Target, beta-lactamase: MFKEGSPIAYDAPAELKKWPSLKGERQKDRGPPYMVYNGTLADCVRELMGKPIKGISLYDIMTKPQAAFDQTVLSPGDAAEIAMRKDFPKA

Starting binder, a nanobody: QVQLVESGGGVVQPGRSLRLSCAASGFTISDYYMGWYRQAPGKQRELVASIIEFFGLTVYADSVKGRFTISRDNSKNTMYLQMNSLKPEDTAVYYCAKGRSWSPPDDGGVWGQGTQVTVSS

Modelled complex:
Amino acid sequence: MFKEGSPIAYDAPAELKKWPSLKGERQKDRGPPYMVYNGTLADCVRELMGKPIKGISLYDIMTKPQAAFDQTVLSPGDAAEIAMRKDFPKA
Amino acid sequence: QVQLVESGGGVVQPGRSLRLSCAASGFTISDYYMGWYRQAPGKQRELVASIIEFFGLTVYADSVKGRFTISRDNSKNTMYLQMNSLKPEDTAVYYCAKGRSWSPPDDGGVWGQGTQVTVSS
Repeated sequence: MFKEGSPIAYDAPAELKKWPSLKGERQKDRGPPYMVYNGTLADCVRELMGKPIKGISLYDIMTKPQAAFDQTVLSPGDAAEIAMRKDFPKA
Repeated sequence: QVQLVESGGGVVQPGRSLRLSCAASGFTISDYYMGWYRQAPGKQRELVASIIEFFGLTVYADSVKGRFTISRDNSKNTMYLQMNSLKPEDTAVYYCAKGRSWSPPDDGGVWGQGTQVTVSS
């Protein structure tokens, strides 16, 4: 997922979005995901990582590609990998 | 009442092994970030090993890779640190820690009281 040794621009803009759900499962045909938080990438990762693990798969972080990754959508697992990095900024 | 209680520390010779335990109460460890940290005299607390079981993610400090193994026994709500090939530089107080959810702990995380590990010849 992330390129080994590549720095992450934690101050890049990002949004935390939540998908509509039915019984805890994403319902993509019930509309687009909606924003529940915005800030820096680090802020969005911290916001997501503070939520209970139950239902966490309903969330994605939207951001722009950087040297460390070329995705615009980061899953909760991607956020967990970011949060576990030694260089991840503490709040 | 959330509590973490470390045990298993002691004084051992270089090259020997120890297994640390972190008994958790008041929460289910598999739902949270859990980590082992250590602090040697005069040094800052540093991450040793961490796990987010839900995502199958583990992280080790470079200085312990290949020698230390983090694990859990969910039926006992207990986390372990198996420490093999111990070196004098591993001497420290070892702490287990719980994040607020599945993020690494900050000022709002829960920490145990620590267990001393001393590696000396």

The site spanned two helical patches of the target and an adjoining loop. Binder CDR3 lay against the stretch from Leu48 to Ile56, while CDR2 covered target Pro76, Gly77, Ala80, Glu81 and Met84 and reached across to Ile53 and Ile56. Numbering is sequential along each chain, not by an antibody scheme. All structures and effects described here were computed, and none was measured. Each round mutated the incumbent, the best design up to that point.

The first round combined F54Y, F55T and W102Y. Binder Phe54 had touched target Ile53 and Ile56, Phe55 the helix at Gly77, and Trp102 a nonpolar patch around Met49. In this variant, the binder's predicted hold on the target was far weaker. No reliable pose emerged, though all three mutations plausibly brought polar groups to a greasy surface.

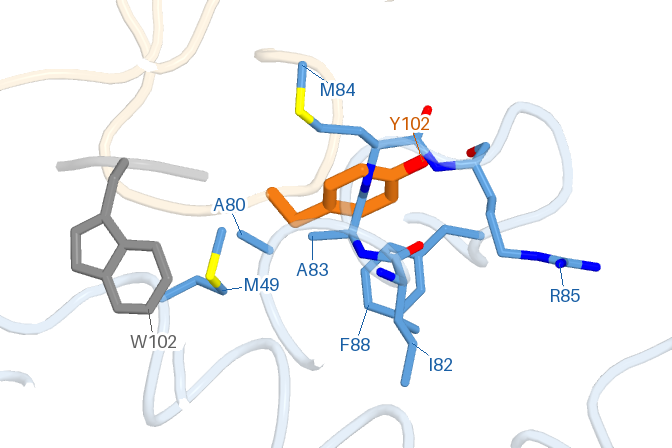
W102Y near target Met49, Ala80 and Met84, with the old side chain gray, the new one orange and target residues blue. Only one of the repeated predictions is pictured each time, with dashes for its possible hydrogen bonds; some don't hold up in repeat predictions, and the text doesn't count them.

Next, S101V replaced a serine that lay on target Gly50 and hydrogen-bonded to the Lys51 backbone. The modelled variant seemed to bind less strongly than the incumbent. Its placement was uncertain, but valine may have given up the hydrogen bond without compensation.

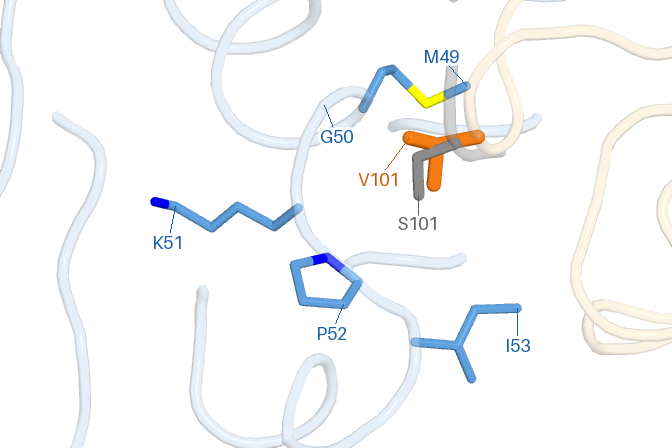
S101V beside target Gly50, Lys51 and Pro52.

F55R exchanged the ring covering target Pro76, Gly77 and Ala80 for a charged chain. It pushed predicted binding sharply downward. The complex could not be modelled with confidence; burying a charge against these nonpolar residues was probably costly.

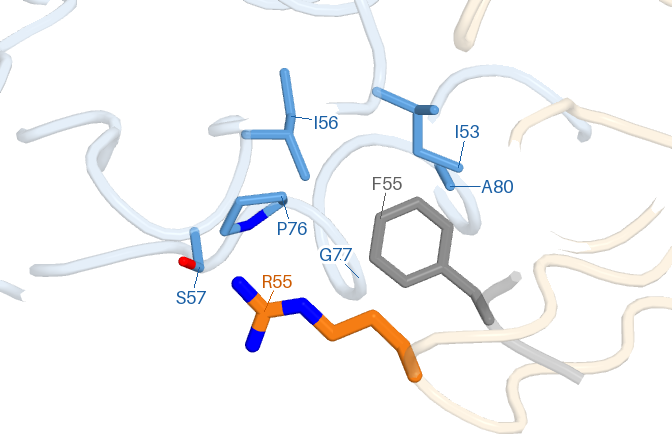
F55R beside target Pro76, Gly77 and Ala80.

L57W and S101M altered a leucine resting on target Ala80, Glu81 and Met84 and the serine beside target Gly50. The variant's computed hold was far weaker. No dependable structure resulted, and either larger side chain might have crowded the interface.

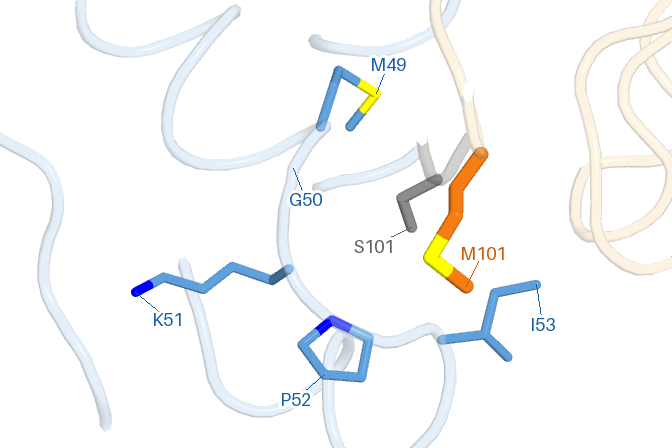
S101M near target Gly50, Lys51 and Pro52.

F55V and W102I put branched aliphatic groups in place of the rings on target Gly77 and Met49, respectively. In the prediction, this variant appeared to bind far less strongly than the incumbent. Its pose was unresolved, but greasiness alone was apparently not enough for this pair of positions.

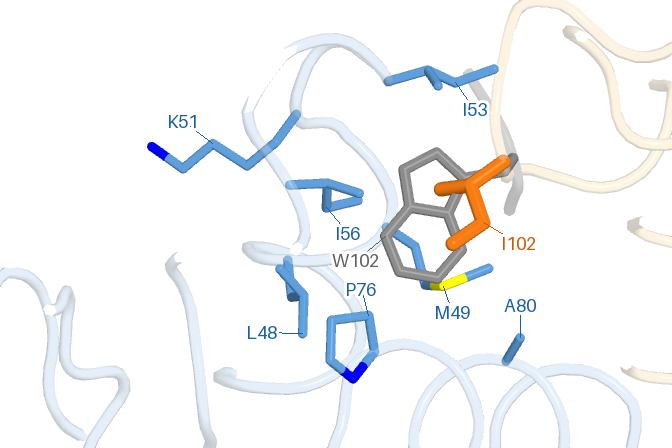
W102I among target Met49, Ile53 and Ile56.

S101T and S103M changed the serine bonded to target Lys51 and another touching target Met49. Together they pushed predicted binding steeply upward, and both were carried forward. Binder Thr101 hydrogen-bonded to the target's Met49 backbone, and Met103 reached target Met49, Ala83 and Phe88, although Trp102 lost target Leu48 and Pro76. Added nonpolar burial was a plausible cause, but neither mutation was tested alone.

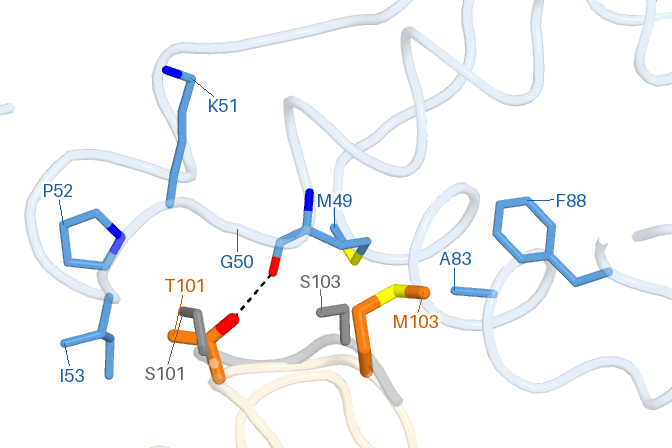
S101T and S103M with target Met49, Lys51, Ala83 and Phe88.

D31I and F54L followed, at binder positions that both touched target Ile53, with Phe54 also meeting Ile56. The modelled hold of this variant was far weaker. Without a trustworthy pose, the loss could not be traced to particular contacts.

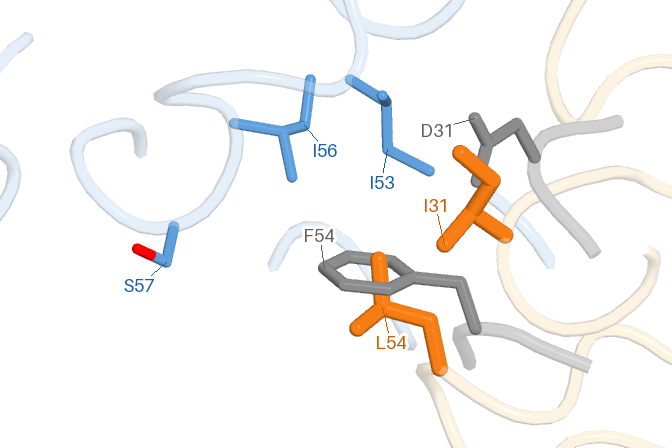
D31I and F54L near target Ile53 and Ile56.

F55V, now alone, shortened the side chain lying over target Pro76, Gly77 and Ala80. The variant seemed, by computation, to bind far less strongly than the incumbent. Valine retained only Gly77, and binder Met103 lost target Ala83 and Phe88, while Trp102 gained contacts. The ring probably helped seat the whole binder, since glycine and alanine leave a flat helix face suited to an aromatic group.

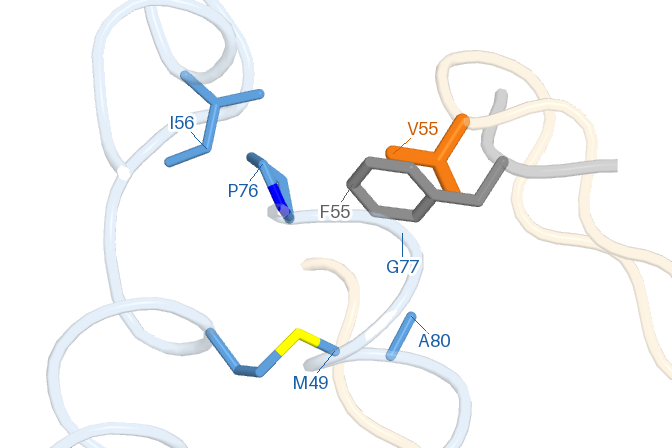
F55V against target Pro76, Gly77 and Ala80.

Y33K, F55Y and W102Y changed the binder's aromatics on target Met84, Gly77 and Met49, respectively. The combination moved predicted binding downward. Lys33 and Tyr55 kept their predecessors' partners, and binder Asp62 gained a salt bridge to target Lys86. However, Tyr102 no longer reached target Ile53, and Phe54 left both target isoleucines, losses that may have outweighed the gain.

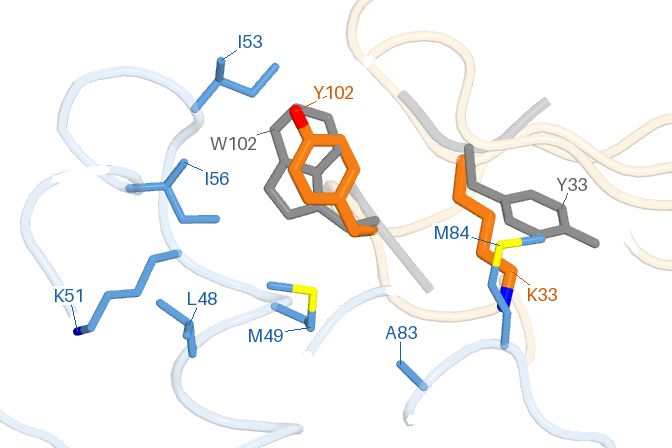
W102Y and Y33K with target Met49, Ile56 and Met84.

F54L by itself replaced the ring spanning target Ile53 and Ile56. The binder's predicted hold was weaker. Leucine touched only Ile53, suggesting that the ring's reach was needed to engage both.

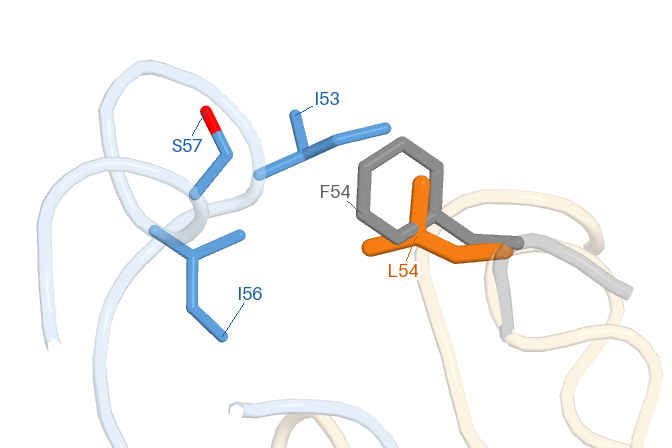
F54L beside target Ile53 and Ile56.

W102L removed an indole that contacted target Met49, Ile53 and Ile56 and hydrogen-bonded to the Lys51 backbone. The modelled variant appeared to bind more strongly than the incumbent, and replaced it. Leu102 lay against target Met49 and Ile53, and its backbone hydrogen-bonded to that of Met49. The smaller side chain may have let the main chains meet while preserving nonpolar contact.

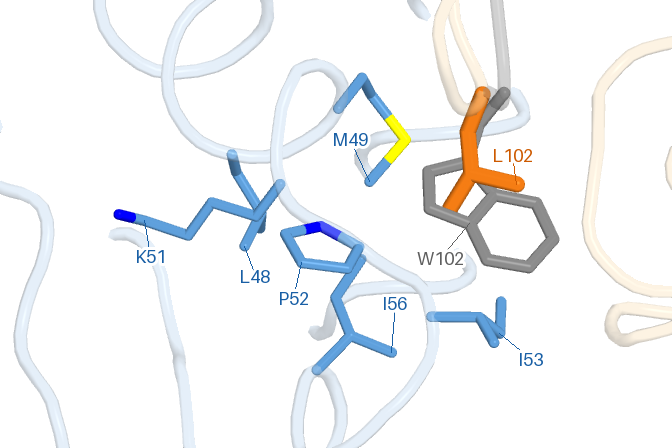
W102L among target Met49, Lys51, Ile53 and Ile56.

F55H, L57W and L102R altered two binder residues sharing target Ala80 and the leucine on target Met49 and Ile53. They drove computed binding far downward. No credible pose was found; polarity at 55, bulk at 57 or charge at 102 could each have contributed.

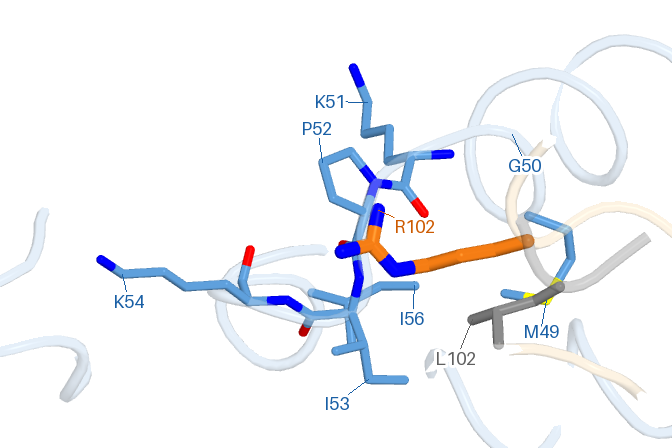
L102R near target Met49, Ile53 and Ile56.

V59T, T101H and M103L came next. Binder Val59 had touched target Met84, Thr101 had met Gly50 and bonded to the Met49 backbone, and Met103 had contacted target Arg46, Met49, Ala83 and Phe88. The predicted hold was stronger, and all three mutations were kept. Thr59 stayed on Met84, His101 spread across target Gly50, Lys51 and Pro52, and Leu103 settled on target Arg46, Met49 and Gly50. The histidine's broader contact may have repaid the lost hydrogen bond, although its share was not isolated.

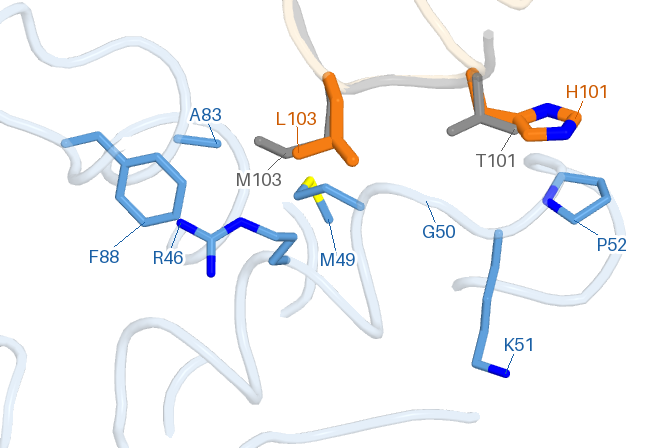
T101H and M103L with target Arg46, Met49, Gly50 and Pro52.

H101G and L102N changed that histidine on the target loop and the leucine against target Met49 and Ile53. This variant seemed in the prediction to bind far less strongly than the incumbent. Gly101 only grazed the target, while Asn102 kept the backbone bond but lost Ile53. The bond was apparently insufficient without side-chain packing around it.

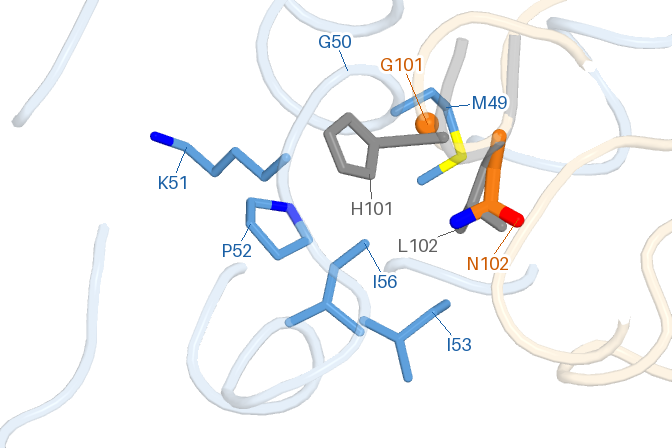
H101G and L102N beside target Met49, Gly50, Pro52 and Ile53.

D31W enlarged a CDR1 aspartate touching target Ile53. It sent predicted binding sharply downward. Tryptophan still touched Ile53, so the contacts did not explain the result.

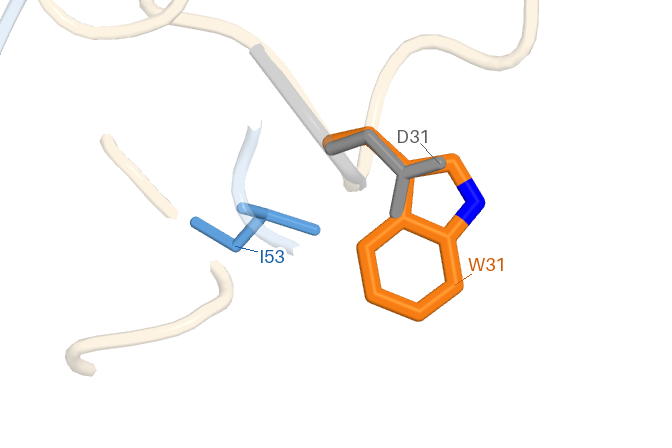
D31W beside target Ile53.

Y33R replaced the tyrosine resting on target Met84. The computed hold was essentially unchanged, and the incumbent stayed. Arg33 hydrogen-bonded to the target's Ala83 backbone, and binder Asp62 formed a salt bridge with target Lys86. These polar gains perhaps balanced the lost packing.

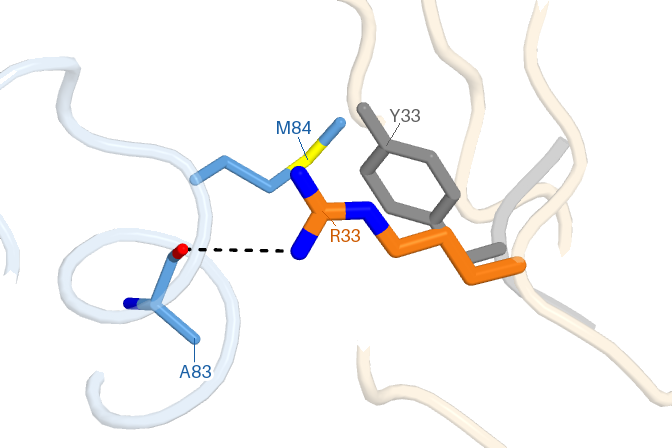
Y33R beside target Ala83 and Met84.

L102V trimmed the leucine that contacted target Met49 and Ile53. The modelled variant appeared to bind far less strongly than the incumbent. It could not be placed reliably; valine, shorter and branched next to the backbone, may have lacked the reach or shape to fit.

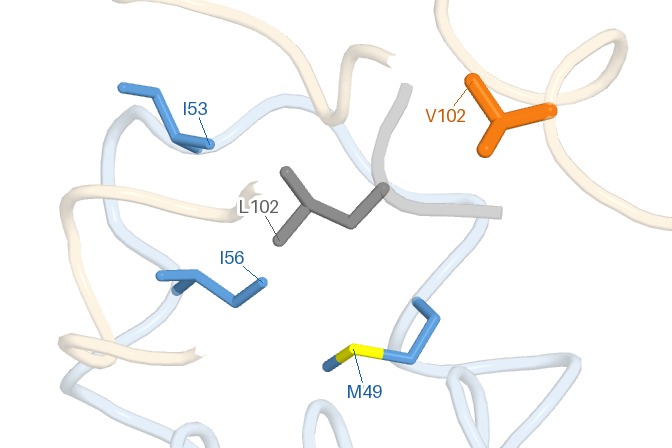
L102V near target Met49, Ile53 and Ile56.

The best design overall was that of the thirteenth round, which differed from the start by V59T, S101H, W102L and S103L. It was predicted to bind far more strongly than the start, through a confidently modelled interface that also included a salt bridge from binder Asp106 to target Lys90.

Its sequence: QVQLVESGGGVVQPGRSLRLSCAASGFTISDYYMGWYRQAPGKQRELVASIIEFFGLTTYADSVKGRFTISRDNSKNTMYLQMNSLKPEDTAVYYCAKGRHLLPPDDGGVWGQGTQVTVSS

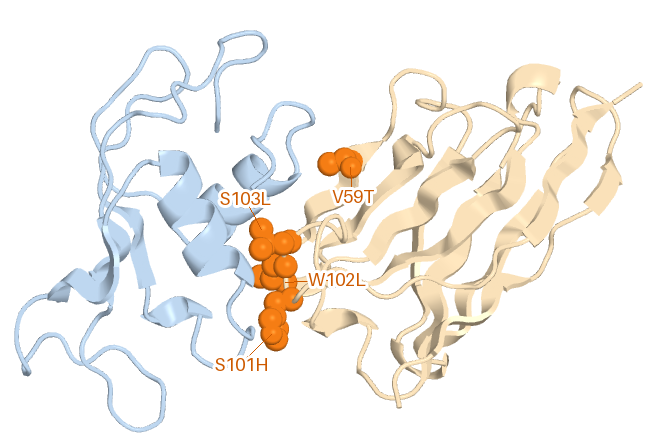
The final complex, with the target pale blue, the binder pale orange and side chains differing from the start as orange spheres.

The predictions favored a binder with aromatic rings in CDR2 and closely fitted side chains in CDR3. Binder Phe55 covered the target helix at Gly77, Phe54 spanned target Ile53 and Ile56, and binder Ile52, Leu57 and Thr59 gathered around target Met84. At binder position 102, leucine suited target Met49 and Ile53 better than tryptophan and far better than valine. Histidine at 101 and a medium-sized nonpolar residue at 103 were favored too, though only in combinations, while position 33 accepted tyrosine or arginine. The predictions argued against shrinking either phenylalanine, and against arginine at 55, valine at 101 or 102, and tryptophan at 31.